An arginine on a loop is the most distinctive residue of this site on the STAS/SEC14 domain-containing protein from Erythrobacter. Nearby lie a helical patch of leucines and valine, a second arginine and the start of the target chain. The binder is a nanobody (VHH) of 113 residues, and the target sequence may be just one domain of its protein.

Target: MNSLTTRHKVSRNVETGEVYFAISGFWKLEEMQAFLRELNEAAAPIVAQRTPIRVSGEMEGFVPQDRQTGEVIRDHLMMSRKYGLQRVAIVTAPVLVKLQYRRLSQGIEVEFFDSRNEAIAWLRRP

Starting nanobody: QVQLVESGGGLVQPGRSLRLSCAASGYILGDYWVAWYRQAPGKQRELVASIDDVGGTYYADSVKGRFTISRDNGKNTVYLQMNSLKPEDTAVYYCNVPGEDYWGQGTQVTVSS

Here is the predicted structure of the unmutated complex.
Amino acid sequence: MNSLTTRHKVSRNVETGEVYFAISGFWKLEEMQAFLRELNEAAAPIVAQRTPIRVSGEMEGFVPQDRQTGEVIRDHLMMSRKYGLQRVAIVTAPVLVKLQYRRLSQGIEVEFFDSRNEAIAWLRRP
Amino acid sequence: QVQLVESGGGLVQPGRSLRLSCAASGYILGDYWVAWYRQAPGKQRELVASIDDVGGTYYADSVKGRFTISRDNGKNTVYLQMNSLKPEDTAVYYCNVPGEDYWGQGTQVTVSS
């Protein structure tokens, strides 16, 4: 559909219960599903500890995804809540991405930030 | 590749209304977010309004209360109803699926006495 290049990174800190990602572009459904599996793999040690999971995502260059891809993201967020997802900090999301993500993440504590430092501080609050 | 064609622009006096249309060929707009942008001479293109895949809407502060975005899936068309037009609304208006790297010619709106 779109020619925007997709990019992503995933990492985690098991000690703090944190998972980090960065994404950009317009994604095909299969690409999104593979990325979400990477997030699951990153979270697995934290899930095994049965401790809260805190997520920070950077979304510079991300755009609203189509209906089907959006539904997959929503389903993944709802499942993640069952496995201990506590809160999500989103960094540098464009305005339309904020609107889409708020809709997809209803019922989860989500906040948007312009800087990584602010997001991490918020993520770590009691 | 998606083709979006804008129409409905024109020259109008302040306080009047115009309705812009964004017609698509190549896919079904109802599955996508559609946004109207505008670009005045010497300025960057700015987001004006959007409608998402479930009918949710967004408006820039400068147009909120005056502009209404809507969708007619039967005609595969998105509309921008522009009421109470002001000289600062003068611009070329474009519709676009966010993330699409193709932009049409747009439709000129001029608000002048």
């Amino acid at each position: 559909m779109n020619s925007l290049t997709t990019r992503h990174k995933v990492s985690r800190n098991v000690e703090t219960g944190e998972v980090y990602f960065a994404i950009s572009g317009f994604w095909k459904l299969e690409e999104m599903q593979a990325f979400l599996r990477e997030l699951n793999e990153a979270a697995a040690p934290i899930v095994a500890q049965r401790t809260p999971i805190r997520v920070s995502g950077e979304m510079e260059g991300f755009v609203p995804q189509d209906r089907q891809t959006g539904e997959v993201i929503r389903d993944h967020l709802m499942m993640s809540r069952k496995y201990g997802l506590q809160r999500v900090a989103i960094v540098t999301a464009p305005v339309l991405v904020k609107l889409q993500y708020r809709r997809l993440s209803q019922g989860i504590e989500v906040e948007f930030f312009d800087s990584r430092n602010e997001a991490i501080a918020w993520l770590r609050r009691p | 590749q998606v083709q979006l064609v804008e129409s409905g622009g024109g020259l109008v006096q302040p306080g009047r209304s115009l309705r812009l249309s964004c017609a698509a060929s190549g896919y079904i707009l109802g599955d996508y977010w559609v946004a109207w942008y505008r670009q005045a001479p010497g300025k960057q293109r700015e987001l004006v309004a959007s409608i998402d895949d479930v009918g949710g809407t967004y408006y820039a502060d400068s147009v909120k209360g005056r502009f209404t975005i809507s969708r007619d899936n039967g005609k595969n068309t998105v509309y921008l109803q522009m009421n109470s037009l002001k000289p600062e609304d003068t611009a070329v208006y474009y519709c676009n699926v966010p993330g699409e790297d193709y932009w049409g010619q747009g439709t000129q709106v001029t608000v002048s006495s």

All structures and outcomes here are computed, with changes in binding reflecting how a structure prediction model rates each variant's interface. Residues are numbered sequentially along each chain, without an antibody numbering scheme.

At the outset, the nanobody's CDR1 and CDR2 loops meet the target's loop arginine, Arg67, and CDR2 also reaches the second, Arg103. The binder's Trp33 and Tyr58 lie against the helix bearing target Leu96 and Leu99, while CDR3 approaches the target's N-terminus. Each step modifies the best design so far, called the incumbent.

## Step 1: Asp31 in CDR1

D31G makes the nanobody less likely to bind, by the model. Binder Asp31 holds target Arg67 through a salt bridge and a hydrogen bond between their backbones. The glycine variant has no reliable pose, so its contacts cannot be read. Glycine can make the same backbone bond in principle, but its flexibility may unsettle the loop that presents it. The starting design remains the incumbent.

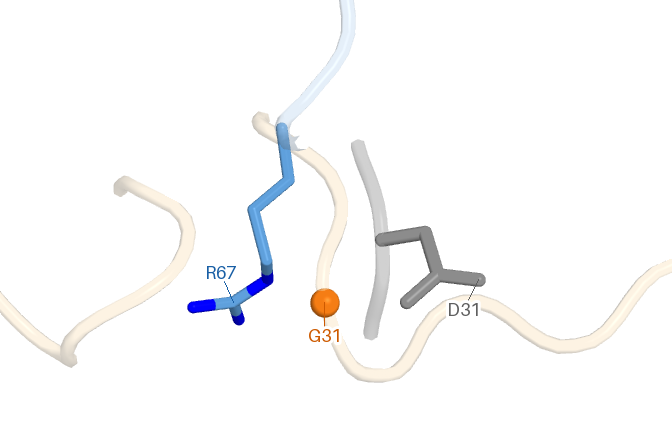
D31G beside target Arg67, with the old side chain in gray, the new residue in orange and the target in blue. These views use one predicted model apiece and draw its polar contacts as dashes; the text follows the consensus of the predictions, so the two can differ.

## Step 2: Gly30 and Tyr32 in CDR1

With G30P and Y32P together, the modelled interaction gets weaker. In the incumbent, the backbone of Gly30 hydrogen-bonds to target Arg67, and Tyr32 rests against target Asp66. The model cannot place the variant with confidence. Proline restricts the backbone and lacks an amide hydrogen, so two of them could well distort this loop, although their separate effects are unknown. Neither is kept.

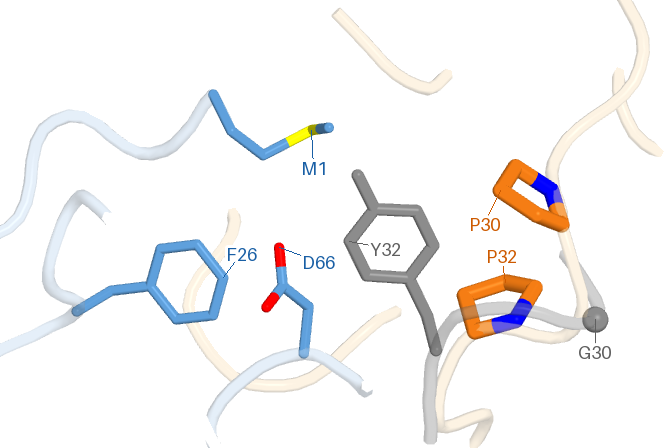
G30P and Y32P laid onto the earlier design's pose, with target Met1, Phe26 and Asp66.

## Step 3: Ala35 in CDR1

A35G lowers the predicted likelihood of binding. Binder Ala35 only grazes target Leu96, and the variant's pose is again uncertain. So marginal a contact hardly explains the result. The methyl group may instead help support the strand carrying binder Trp33. Alanine stays.

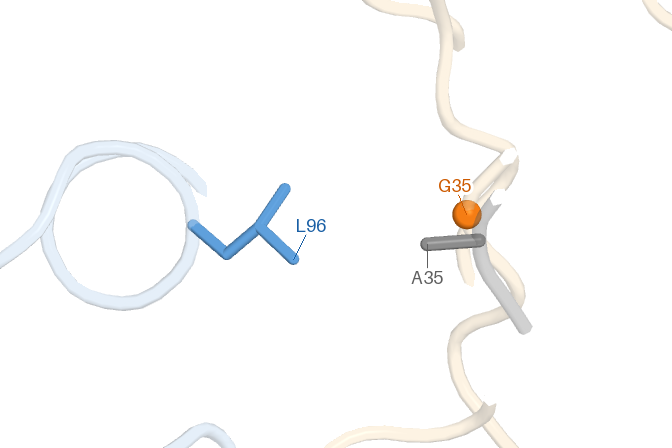
A35G near target Leu96.

## Step 4: Tyr27 in CDR1

Y27F leaves the modelled interaction essentially unchanged. Neither ring makes a consistent contact with the target, so the tyrosine's hydroxyl appears to matter little to the interface. The incumbent keeps Tyr27.

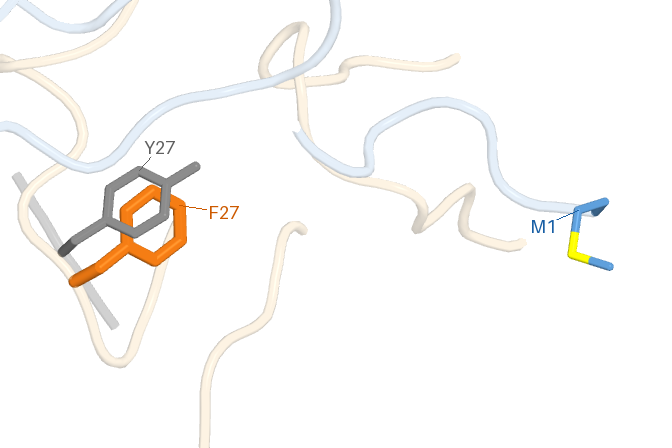
Y27F with target Met1.

## Step 5: Glu100 in CDR3

After E100H, the nanobody is far more likely to bind, by the model. Binder Glu100 merely brushes target Met1 and Asn2, whereas histidine settles against target Phe26. A flat, largely uncharged ring is probably a better neighbour for phenylalanine than a carboxylate, which is costly to draw out of water. This variant becomes the incumbent.

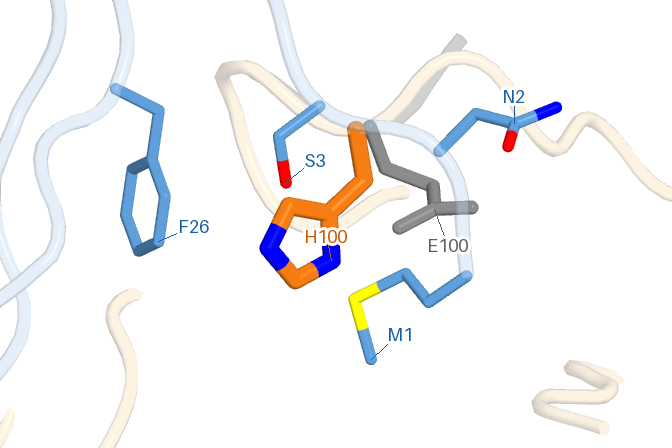
E100H among target Met1, Asn2, Ser3 and Phe26.

## Step 6: Val54 in CDR2

The substitution V54G weakens the predicted interaction. Binder Val54 leans on target Arg103, which glycine scarcely reaches. Binder Asp53 gains a salt bridge to target Arg67, yet the design still falls behind. The lost packing may be only part of the cost, since glycine could also loosen the CDR2 turn. The substitution is dropped.

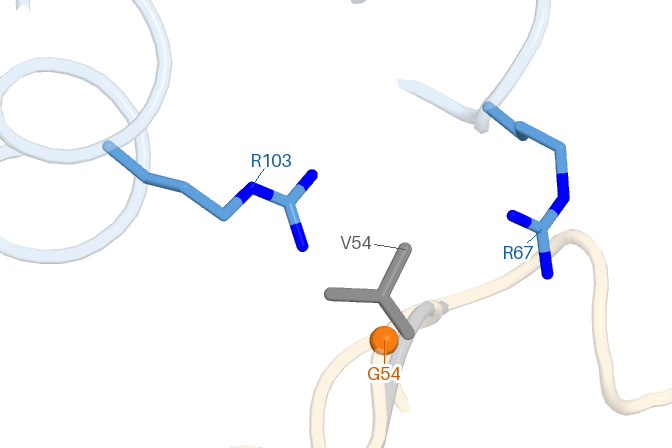
V54G with target Arg67 and Arg103.

## Step 7: Gly30 and Val54

Combining G30S and V54D strengthens the modelled interaction. Binder Ser30 preserves the backbone hydrogen bond to target Arg67. Binder Asp54 has little contact with target Arg103, and Asp53 again gains a salt bridge to Arg67.

Those contact changes resemble the ones seen with glycine at 54, so they do not explain the opposite outcome. Serine may steady CDR1, or an extra negative charge may suit the two arginines, but the credit cannot be divided. Both substitutions enter the incumbent.

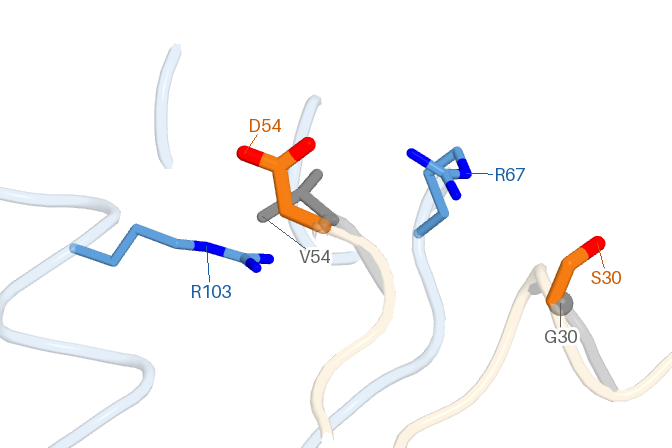
G30S and V54D with target Arg67 and Arg103.

## Step 8: Asp54 and Pro98

D54N paired with P98A leaves the design less likely to bind, by the model. Binder Asn54 adds a hydrogen bond to target Arg67, and Ala98 touches target Pro64 as the proline does.

Elsewhere the interface shifts. The binder's Leu47 picks up target Val95, and its Asp101 picks up target Leu4. However, binder Tyr58 leaves target Leu96, His100 leaves target Phe26, and Gly99 loses a backbone hydrogen bond that the incumbent makes with target Leu4. Removing proline may relax CDR3, though the lost charge at 54 could also matter. The incumbent stands.

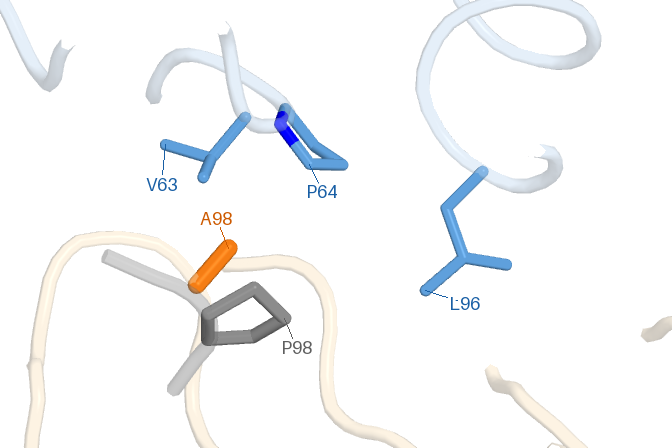
P98A beside target Val63, Pro64 and Leu96.

## Step 9: Ile28 in CDR1

I28S raises the predicted likelihood of binding. Neither isoleucine nor serine has a lasting contact with the target here, but binder Asp31 now also packs against target Arg67. The effect is presumably indirect, with a small polar residue letting CDR1 sit more snugly at the arginine. Ser28 is carried forward.

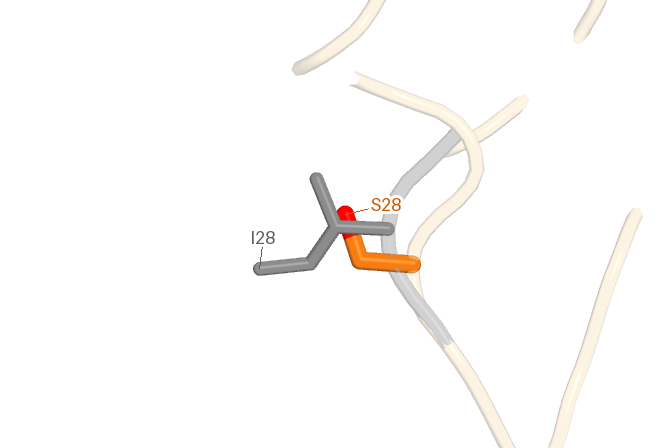
I28S, with no target residue close enough to be drawn.

## Step 10: Trp33 and Gly99

When W33I and G99S are made together, the modelled interaction gets much weaker. Binder Trp33 spans target Pro64, Leu96, Leu99 and Gln100. Isoleucine keeps Pro64 and Gln100 but misses both leucines. Binder Ser99 lies against target Phe26, without the glycine's backbone bond to target Leu4.

The losses spread: binder Ser50 parts from target Leu96, and Tyr58 from target Val95 and Leu96, although binder Pro98 gains Leu96. The broad indole probably organizes this hydrophobic patch in a way isoleucine cannot, but the CDR3 change may share the blame. Both are discarded.

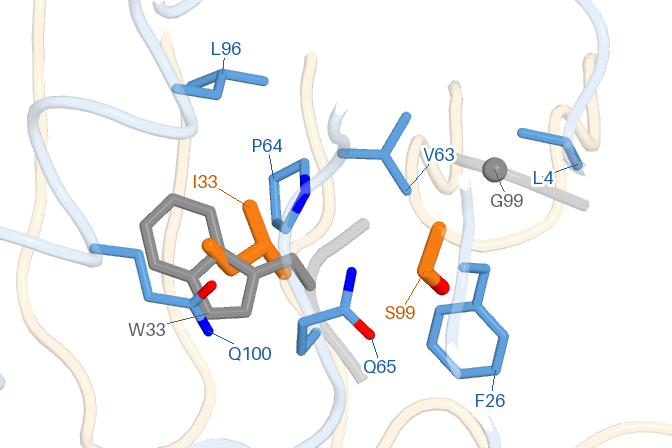
W33I and G99S with target Leu4, Phe26, Val63, Pro64, Gln65, Leu96 and Gln100.

## Step 11: Asp52 in CDR2

By the model, D52H makes binding less likely. Binder Asp52 forms a salt bridge with target Arg103, while histidine only skims that arginine and target Leu99. New packing between binder Asp54 and Arg103 does not compensate. This position appears to need a compact negative charge, and the incumbent retains it.

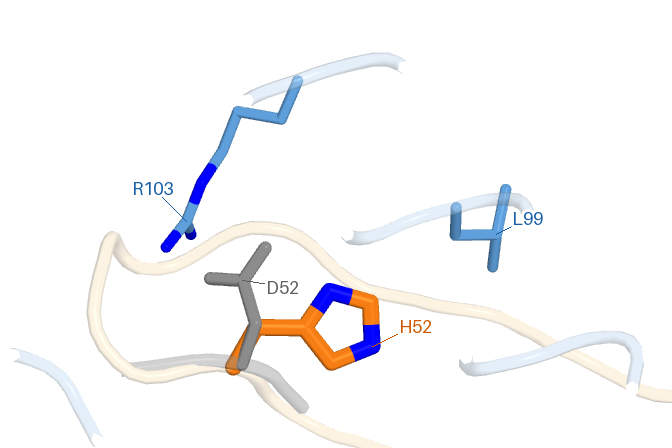
D52H beside target Leu99 and Arg103.

## Step 12: Gly99 and His100 in CDR3

G99P with H100L yields a weaker modelled interaction. Binder Pro99 contacts target Phe26 but loses the backbone bond to target Leu4. Binder Leu100 hardly reaches Leu4 and gives up the histidine's packing on target Met1 and Phe26.

Binder Asp101 also loses a backbone bond to target Asn2, and Tyr58 slips off target Leu96. New contacts form from binder Leu47 to target Val95, Pro98 to target Val63 and Asp101 to target Leu4. These seem a poor exchange for backbone pairing with the N-terminus, though neither substitution is tested alone. The pair is set aside.

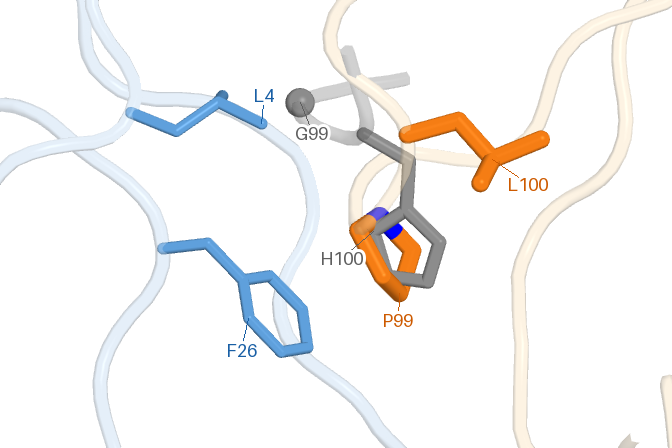
G99P and H100L near target Leu4 and Phe26, with the old binder laid onto the new pose.

## Step 13: His100 in CDR3

H100E, which restores the starting residue, reduces the predicted likelihood of binding. Glutamate keeps the contact with target Met1 but loses target Phe26. This agrees with step 5 in a changed background and supports the inference that a ring suits this spot better than an acid. His100 stays.

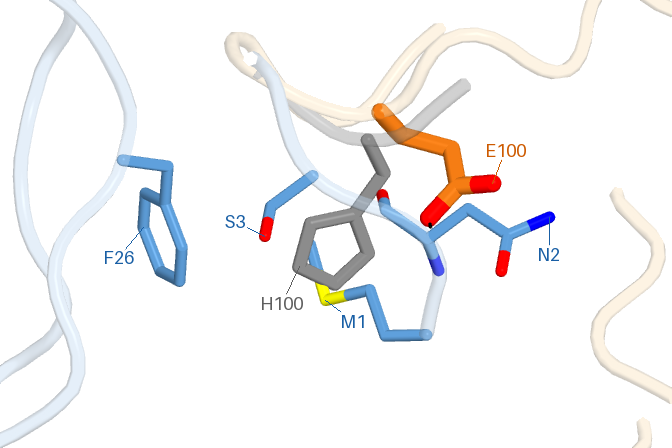
H100E among target Met1, Asn2, Ser3 and Phe26.

## Step 14: Asp53 in CDR2

With D53S, the design is far less likely to bind, by the model. Binder Asp53 forms salt bridges to both target Arg67 and Arg103, and also packs against Arg67. Serine retains only the backbone hydrogen bond to Arg67. The size of the drop suggests that a carboxylate linking the two arginines is central to this interface. The incumbent is unchanged.

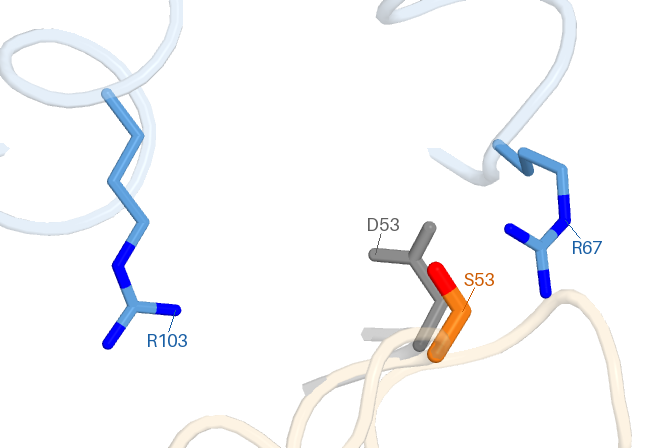
D53S with target Arg67 and Arg103.

## Step 15: Asp31 and Asp101

The modelled interaction grows stronger with D31S and D101T. Binder Ser31 gives up the salt bridge and packing with target Arg67 but keeps the backbone bond. That salt bridge is evidently dispensable here, which fits flexibility as the trouble in step 1.

Binder Thr101 retains the aspartate's backbone bond and packing with target Asn2. It adds a hydrogen bond to the backbone of Asn2 and packs against target Ser3 and Leu4. Threonine offers both a hydroxyl and a methyl group, making it a plausible source of the gain, although it is not tested alone. Both substitutions join the incumbent.

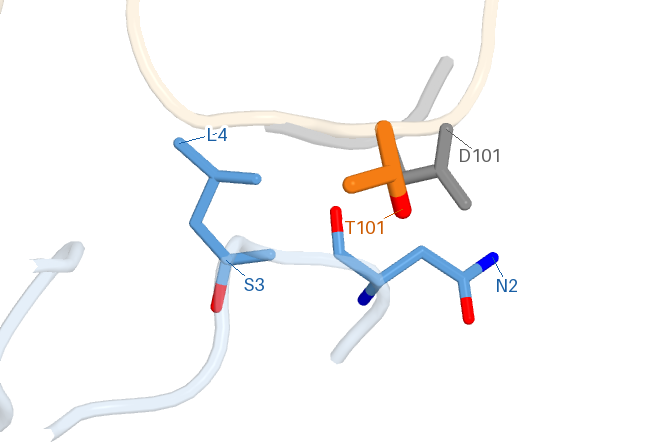
D101T alongside target Asn2, Ser3 and Leu4.

## Step 16: Asp53 and Thr101

D53F together with T101S weakens the predicted interaction. Binder Phe53 lies against target Asp66 and Arg67 and keeps the backbone bond to Arg67, but it cannot form salt bridges. Binder Asp54 takes up a salt bridge to Arg67, perhaps softening the loss. Binder Ser101 keeps its backbone bond and packing with target Asn2, yet loses the additional hydrogen bond and the packing on target Ser3 and Leu4. Either change could be responsible, and neither is adopted.

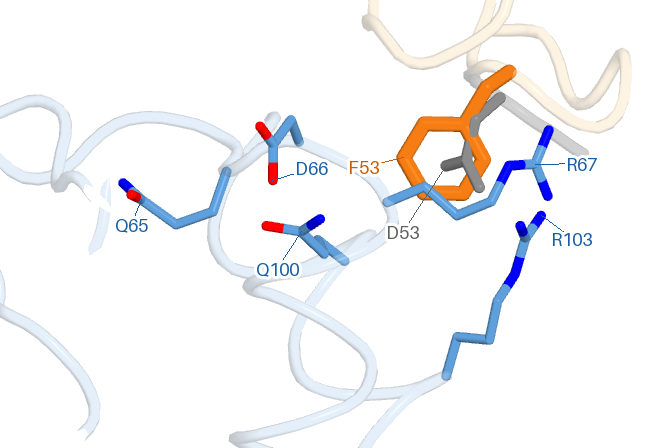
D53F with target Gln65, Asp66, Arg67, Gln100 and Arg103.

## The resulting design

The best design is the incumbent from step 15, carrying I28S, G30S, D31S, V54D, E100H and D101T. Its interface is confidently predicted, and by the model it is far more likely to bind than the starting nanobody.

Final nanobody: QVQLVESGGGLVQPGRSLRLSCAASGYSLSSYWVAWYRQAPGKQRELVASIDDDGGTYYADSVKGRFTISRDNGKNTVYLQMNSLKPEDTAVYYCNVPGHTYWGQGTQVTVSS

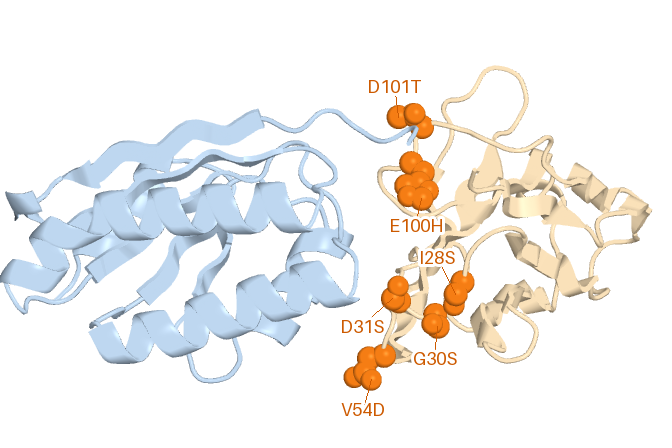
The whole final complex, with the target in pale blue, the binder in pale orange and side chains that differ from the start as orange spheres.

## What the target asks of a binder

At the target's arginines, the predictions favor aspartates at binder positions 52 and 53, the first pairing with Arg103 and the second linking Arg103 and Arg67. CDR1 holds Arg67 through its backbone, with serines accepted at 30 and 31 and serine preferred to isoleucine at 28.

Over the target's hydrophobic helix, they favor keeping the broad rings of binder Trp33 and Tyr58, with Leu47 and Ser50 beside target Leu96 and Pro98 against target Pro64.

At the target's N-terminus, they favor backbone pairing through binder Gly99 and Thr101, whose branched side chain also packs there. Histidine is preferred to glutamate at 100, although in the final model the steady contact with target Phe26 comes from binder Tyr32.

The predictions argue against glycine at binder positions 31, 35 and 54, and against removing the charge at 52 or 53. On the evidence of paired substitutions only, they also discourage new prolines at 30, 32 and 99 and a smaller side chain at 33.